# Nanobody mutations against a UspA family protein

Target, a nucleotide-binding universal stress protein from Desulfovibrionaceae: MKILMALDPFGDSKKVLDEAVRQAKSLNAMLTILAVAETFRDTEHDYAGLSGANEALFTQVRRKADAVKLEAIKHGVPPTVIVEAGPSPAQNILDWAEEEDADLIVMGHREKKGLDRFLLGSVTAKVIAHAQCSVFVVR

Starting nanobody, numbered sequentially: DVQLQASGGGSVQAGGSLRLSCVASQNLDIFDAMGWYRQVPGSQRERVALIIQDNINYAGSVEGRFTISRDNAKNSIYLQMNNLKPEDSAVYYCRATVFNHYWGQGTQVTVSS

The predicted pose of the binder on its target:
């Protein structure tokens, strides 16, 4: 059993992590945490992603992902962590779920604080529409 | 900048073995993931084997026949391919991931019946 948790590197991760840990324990599953740094590929050259400002972004996202990893370890579920850039975080999530044959994706209901608490974030909606495995959306 | 160099491809008869190598220009511990992918002309690249830290995943079509491994001292990952079949013929690419994907140049594997 393999669970992919999609981490919003700039949001509150507590509820999503708590659910991912609970599912991993219940299913005796391996946990992967994926943090995607959204970038605009149209304005970048092929390998420019590790220059200047992208280095700072990577460092910030890596720090958040590592903090969430430590919390998962405290709950007895040592995860693996992937930090990746991409212009479409939903596509990164879908691709990694396929690549590791994930049985479950765990992700949040909202990617950003919004005016309407009942709307799905665009990343979450796209993952639900295209995922080949079950998606657990945490409210 | 990360550079990967793949080698070890060649021609073998069905049932034969090959060992692919991929040498990285950086310490392997910097990567979140490393793996082997293959591509037949006209098709998309497909995952063959993937290491995420200590976790290893294989494509179902190669499980039990292929083994991925790493040697940190040589900055290298390997793919041992046993009991090769004609459908394993492809260009094999190594990939490493840290923030971005970095690809090797590919090595051709040809399996004749």
């Amino acid at each position: 059993m393999k669970i992919l948790m999609a981490l919003d590197p700039f949001g509150d991760s507590k509820k999503v992590l708590d659910e991912a840990v609970r599912q991993a324990k219940s299913l005796n599953a391996m946990l992967t945490i994926l943090a995607v740094a959204e970038t605009f590929r149209d304005t970048e050259h092929d390998y420019a992603g590790l220059s200047g400002a992208n280095e700072a972004l990577f460092t910030q996202v890596r720090r958040k992902a590592d903090a969430v990893k430590l919390e998962a370890i405290k709950h007895g579920v040592p995860p693996t962590v992937i930090v990746e850039a991409g212009p479409s975080p939903a596509q990164n999530i879908l691709d990694w779920a396929e690549e590791e044959d994930a049985d479950l994706i765990v992700m949040g209901h909202r990617e950003k604080k919004g005016l309407d608490r009942f709307l799905l974030g665009s990343v979450t909606a796209k993952v639900i529409a295209h995922a080949q495995c079950s998606v657990f959306v945490v409210r | 900048d990360v550079q990967l160099q793949a080698s070890g491809g060649g021609s073998v008869q069905a049932g034969g073995s090959l060992r692919l190598s991929c040498v990285a220009s950086q310490n392997l511990d910097i990567f979140d993931a490393m793996g082997w992918y293959r591509q037949v002309p006209g098709s998309q690249r497909e995952r063959v084997a993937l290491i995420i830290q200590d976790n290893i995943n294989y494509a179902g079509s190669v499980e039990g026949r292929f083994t991925i491994s790493r040697d940190n001292a040589k900055n290298s990952i390997y793919l041992q391919m046993n009991n090769l079949k004609p459908e394993d013929s492809a260009v094999y690419y190594c990939r490493a991931t840290v923030f971005n994907h970095y690809w090797g140049q590919g090595t051709q594997v040809t399996v004749s019946s």

All structures here are modeled, so every binding effect is a prediction rather than a measurement.

## CDR2 and CDR3 contacts

Trial 1. How does N55R, in CDR2, look for binding?

Result: Promising; predicted binding improves, and N55R is kept. Like asparagine, arginine rests against target Met30 and Thr80, but it also hydrogen-bonds to the backbone of target Leu31 and Pro78, which may contribute.

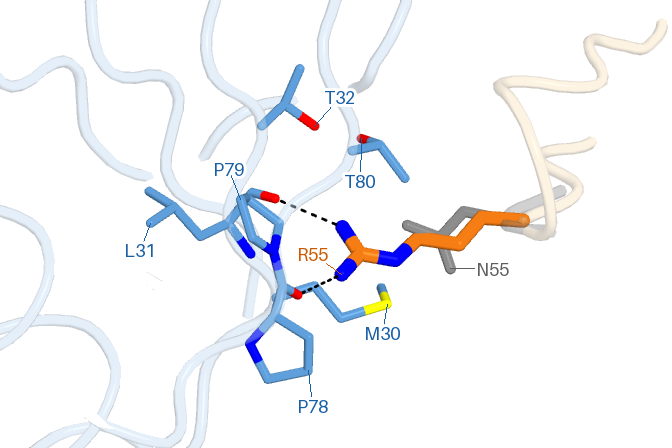
N55R near target Met30, Leu31 and Thr80, with the old side chain gray, the new one orange and target residues blue. Dashes in these pictures mark polar contacts in a single prediction; the discussion ignores those that don't recur across predictions.

Trial 2. Is N100R, in CDR3, a help, a hindrance or neither?

Result: A predicted help, so it is carried forward. Asparagine only grazes target Tyr47 and Ala85, and arginine only grazes target Glu44. Binder Thr97 gains contact with target Glu84, but these small changes leave the improvement largely unexplained.

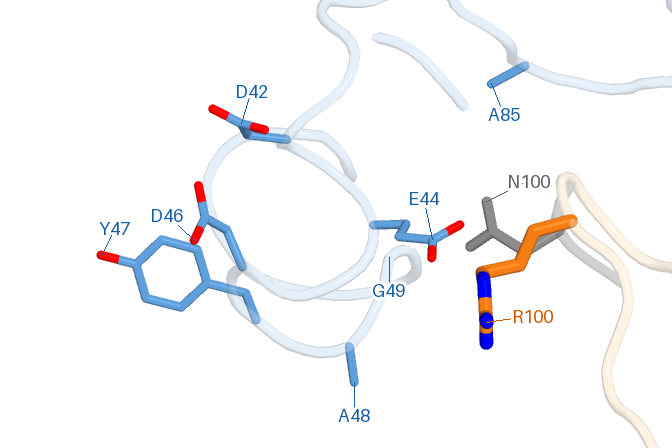
N100R near target Glu44, Tyr47 and Ala85.

Trial 3. How does V98F, in CDR3, stack up against the best design so far?

Result: Roughly level in predicted binding, and set aside. Valine hardly reaches the target, whereas the larger ring meets target Phe58. Lost contacts, binder Leu50 with target Trp96 and binder Thr97 with target Glu84, may offset that.

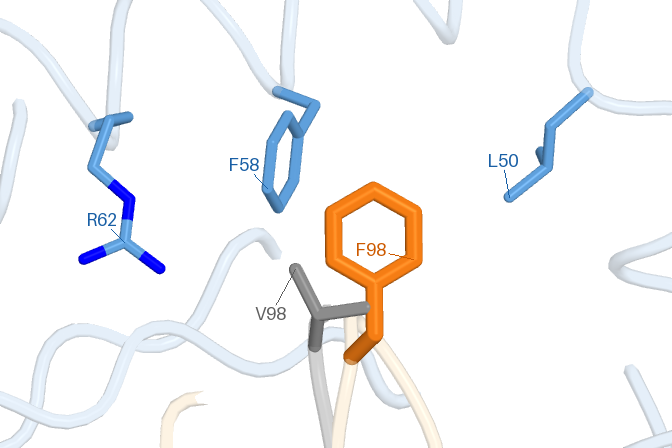
V98F near target Phe58 and Arg62.

Trial 4. Which way does affinity move with F99L, in CDR3?

Result: Predicted affinity stays put, and Phe99 remains. Leucine trades several side-chain contacts for target Ala48, while still touching target Phe58 and Val83. Backbone hydrogen bonds to target Val83 and Ala85 persist, suggesting the ring is dispensable.

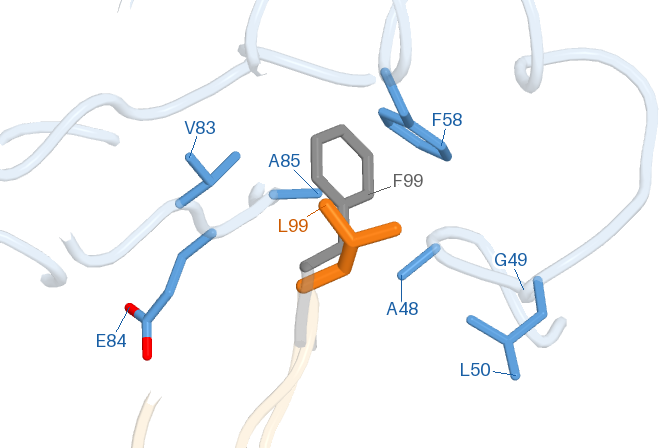
F99L near target Phe58, Val83 and Ala85.

Trial 5. How should I52T, in CDR2, rank against the best design so far?

Result: Below it in predicted binding. Isoleucine spans target Thr80, Ile82, Trp96 and Glu100; threonine reaches only Thr80, and binder Gln53 and Arg55 lose contacts too. This largely nonpolar patch probably needs more hydrophobic bulk.

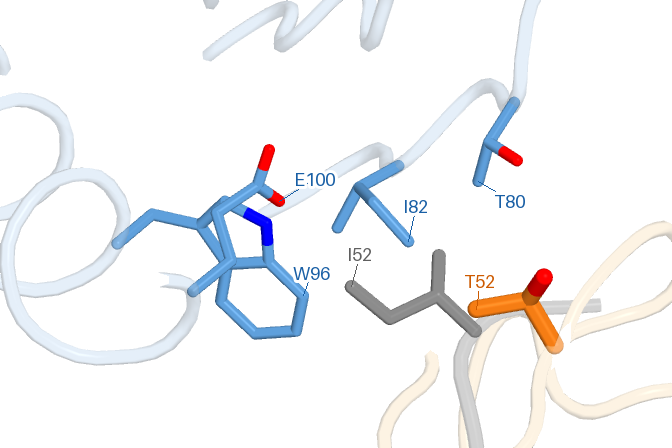
I52T near target Thr80, Ile82 and Trp96.

Trial 6. How does N57Q, in CDR2, look for binding?

Result: Poor; predicted binding deteriorates. Glutamine preserves the hydrogen bonds to target Lys2 and the backbone of target Glu99 and Glu100, and also leans against Glu100. The contacts do not explain the decline.

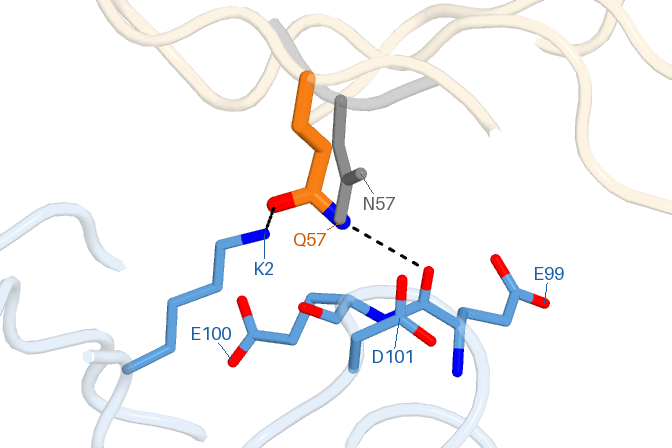
N57Q near target Lys2, Glu99 and Glu100.

Trial 7. What is the verdict on V98F with H101R, both in CDR3?

Result: A predicted help, and both are carried forward. Phe98 again meets target Phe58. Histidine hydrogen-bonds to target Glu84 and touches target Trp96; arginine instead forms salt bridges with target Glu84 and Asp95. Binder Phe99 loses its backbone bond to target Val83. Since V98F alone is neutral, the new charge pairing is the likelier cause.

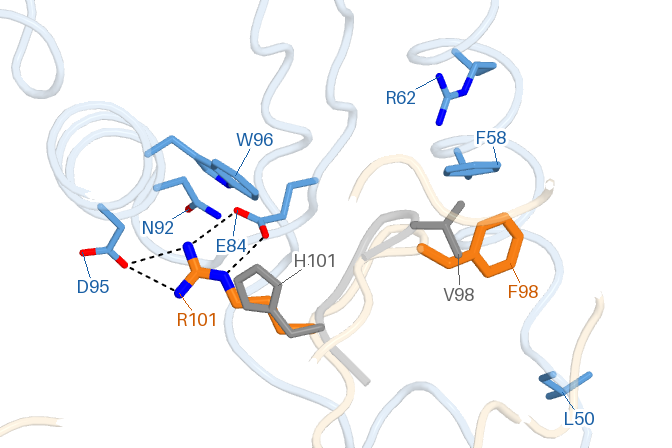
V98F and H101R near target Phe58, Glu84 and Asp95.

Trial 8. How does R55Y, in CDR2, compare with the best design so far?

Result: Roughly level in the model, so Arg55 stays. Tyrosine keeps target Met30 but exchanges target Thr80 and Leu31 for a hydrogen bond to target Lys2. Positive charge seems optional here.

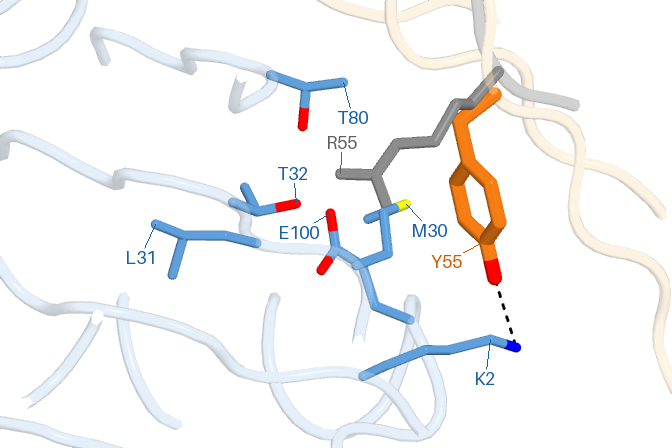
R55Y near target Lys2, Met30 and Thr80.

Trial 9. Where does affinity go with F99V plus R101K, in CDR3?

Result: Predicted affinity holds steady, and neither is adopted. Valine, though smaller, retains target Phe58 and the backbone bond to target Ala85. Lysine bridges to target Glu84 and touches target Trp96, but misses target Asp95. Preserving the backbone bond and the charge may suffice.

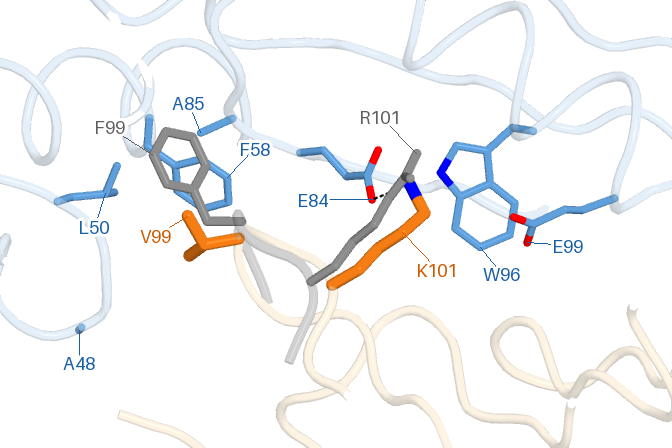
F99V and R101K near target Phe58, Glu84 and Ala85.

Trial 10. How should I52L in CDR2 with R101Y in CDR3 be ranked?

Result: Below the best design so far in predicted binding. Leucine, branched differently from isoleucine, loses target Ile82. Tyrosine replaces both salt bridges with hydrogen bonds to target Glu84 and Trp96. Either mutation could be responsible.

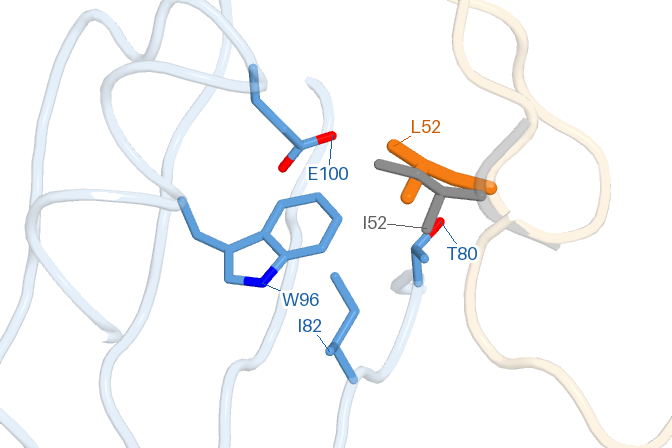
I52L near target Thr80, Ile82 and Trp96.

## Around target Arg62, Glu84 and the neighboring strand

Trial 11. How does D32Y, in CDR1, look for binding?

Result: Poor; modeled binding weakens. Aspartate forms a salt bridge with target Arg62, touches target Ile82 and hydrogen-bonds to the backbone of target Val83. Tyrosine lies along target Val81 to Val83 and hydrogen-bonds to Arg62, apparently an inadequate substitute for those charged and backbone interactions.

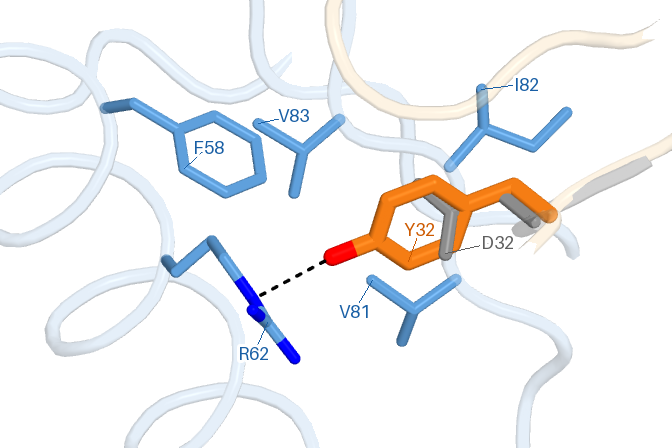
D32Y near target Arg62, Ile82 and Val83.

Trial 12. Does R101S, in CDR3, help, hinder or do neither?

Result: It is predicted to hinder. Short, neutral serine offers a hydrogen bond to target Glu84 in place of arginine's salt bridges. Binder Arg95 picks up a bridge to Glu84, yet this acidic patch still seems to prefer a positive residue at 101.

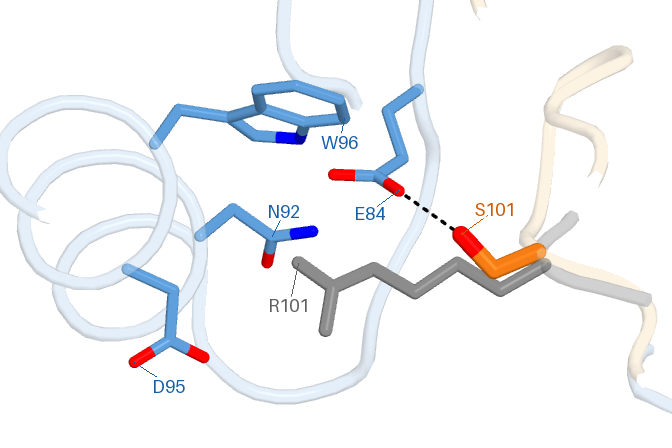
R101S near target Glu84 and Asp95.

Trial 13. How does Q53N, in CDR2, stack up against the best design so far?

Result: About even in predicted binding, and Gln53 stays. The shorter amide no longer nestles against target Val81, but keeps the hydrogen bond to its backbone and the contact with target Thr80, which may be enough.

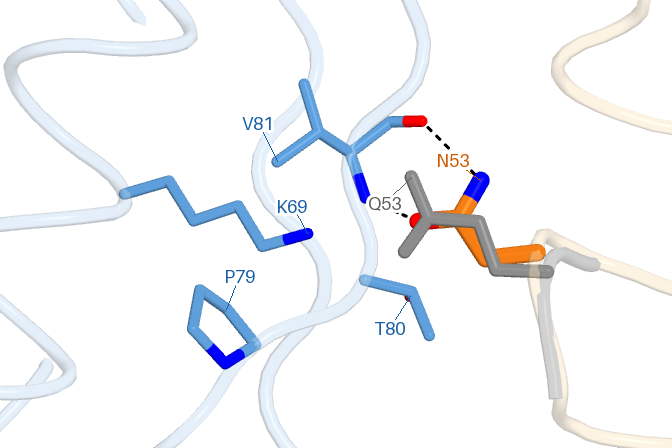
Q53N near target Thr80 and Val81.

Trial 14. Which direction does affinity take with D32N, in CDR1?

Result: Sharply downward in the prediction. Asparagine resembles aspartate in shape and retains the contacts with target Ile82 and Val83, but loses the salt bridge to target Arg62. This points strongly to the negative charge.

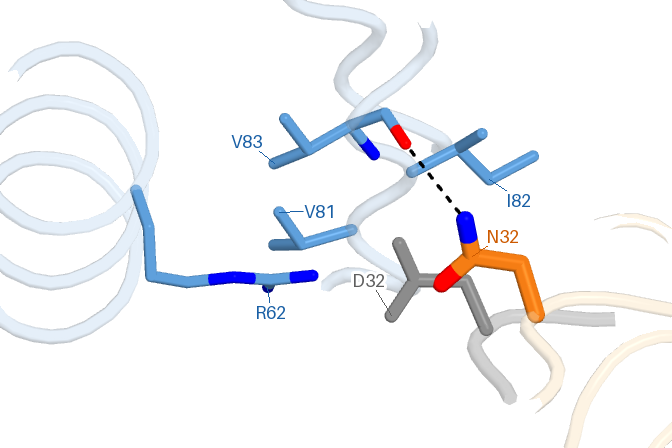
D32N near target Arg62, Ile82 and Val83.

Trial 15. Where does R55V, in CDR2, rank?

Result: Level with the best design so far in predicted binding, and not adopted. Valine touches target Met30 and Thr80 without bonding to target Leu31. Arginine's hydrogen bond therefore looks dispensable, leaving its advantage over asparagine uncertain.

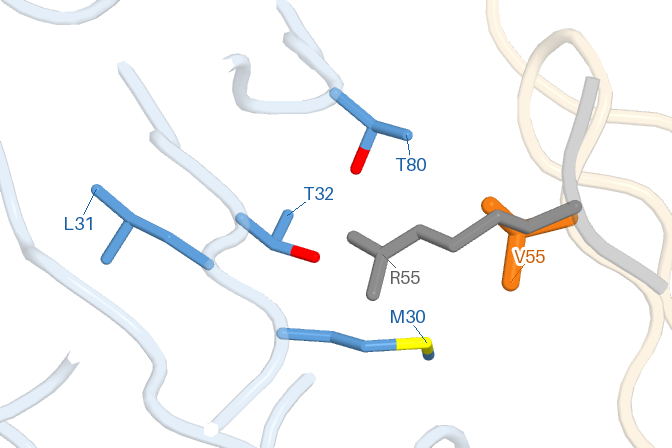
R55V near target Met30, Leu31 and Thr80.

Trial 16. How does D32F, in CDR1, look for binding?

Result: Poor; predicted binding declines. The ring contacts target Phe58, Arg62, Ile82 and Val83 but makes neither the salt bridge nor the backbone hydrogen bond. Its added surface may partly compensate, since both aromatics cost less than asparagine.

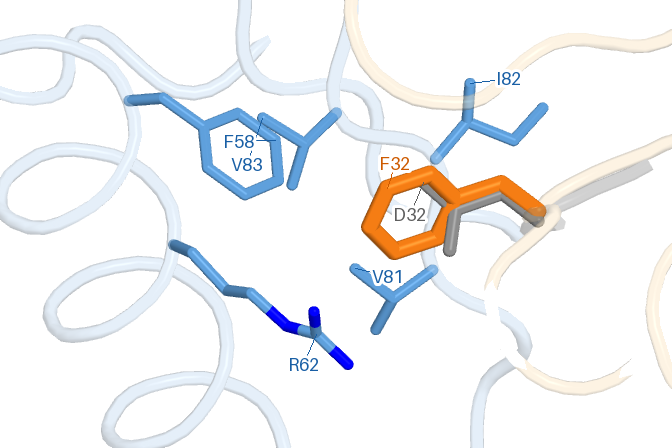
D32F near target Phe58, Arg62 and Ile82.

Trial 17. Is D32T, in CDR1, a help, a hindrance or neither?

Result: A large predicted hindrance. Threonine loses the bonds to target Arg62 and Val83 and merely brushes target Ile82, while binder Arg55 and Phe98 also shed contacts. It apparently offers neither the charge nor compensating bulk.

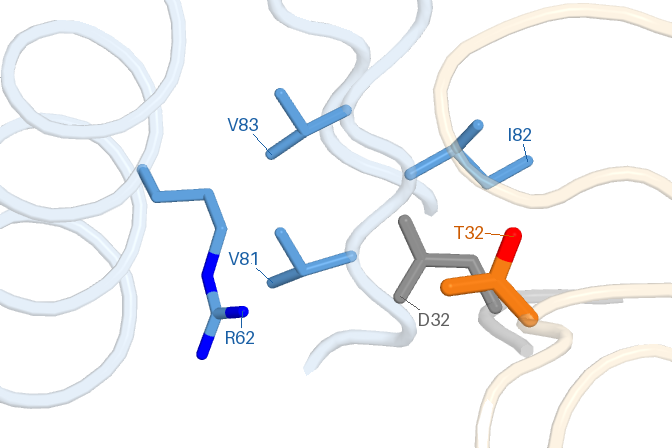
D32T near target Arg62, Ile82 and Val83.

## Around target Trp96 and Glu99

Trial 18. How does L50F in CDR2 with R95I in CDR3 compare with the best design so far?

Result: Far behind it in predicted binding. Phenylalanine presses against target Trp96 and Glu99, which leucine only skims. Isoleucine loses arginine's salt bridge to target Glu99 and makes no stable target contact. Binder Arg101 switches from target Asp95 to Glu99. Disrupted charge pairing is plausible, but neither mutation is tested alone.

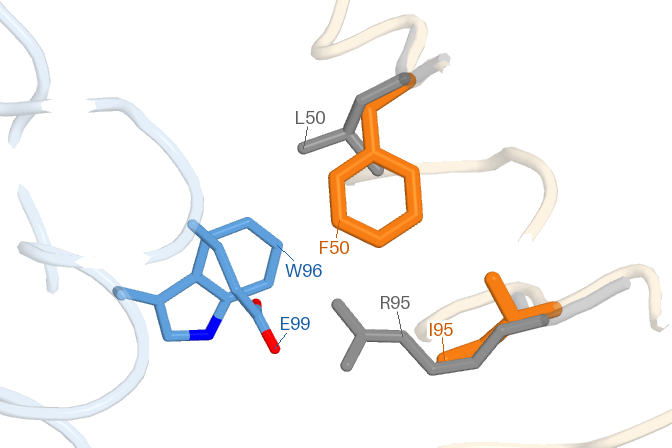
L50F and R95I near target Trp96 and Glu99.

## What this target wants from a binder

The overall best design carries N55R, V98F, N100R and H101R. It is predicted to bind far better than the start, with a confidently modeled interface.

Final sequence: DVQLQASGGGSVQAGGSLRLSCVASQNLDIFDAMGWYRQVPGSQRERVALIIQDRINYAGSVEGRFTISRDNAKNSIYLQMNNLKPEDSAVYYCRATFFRRYWGQGTQVTVSS

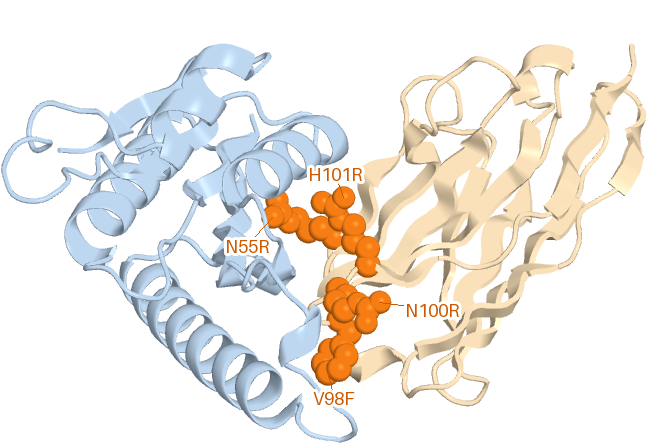
The final complex, with the target pale blue, the binder pale orange and side chains that differ from the start as orange spheres.

The predictions favor complementary charges around a hydrophobic center. The binder's Asp32 should face target Arg62, and a long, positive side chain at 101 should face target Glu84 and Asp95. Binder Ile52 suits the patch at target Ile82 and Trp96. Binder Tyr37, Arg47 and Arg95 all engage target Glu99, though none is tested individually.

Binder position 99 accepts smaller hydrophobic residues that preserve backbone pairing with target Ala85. Position 55 accepts arginine, tyrosine or valine, 53 either amide, and 98 valine or phenylalanine. Arg100 and Asn57 are favored for reasons the contacts leave unclear.

The predictions argue against neutral residues at 32, threonine at 52, glutamine at 57 and serine at 101, as well as the pairs I52L with R101Y and L50F with R95I. Extra contacts alone do not reliably improve predicted binding, particularly when they come at the cost of a salt bridge.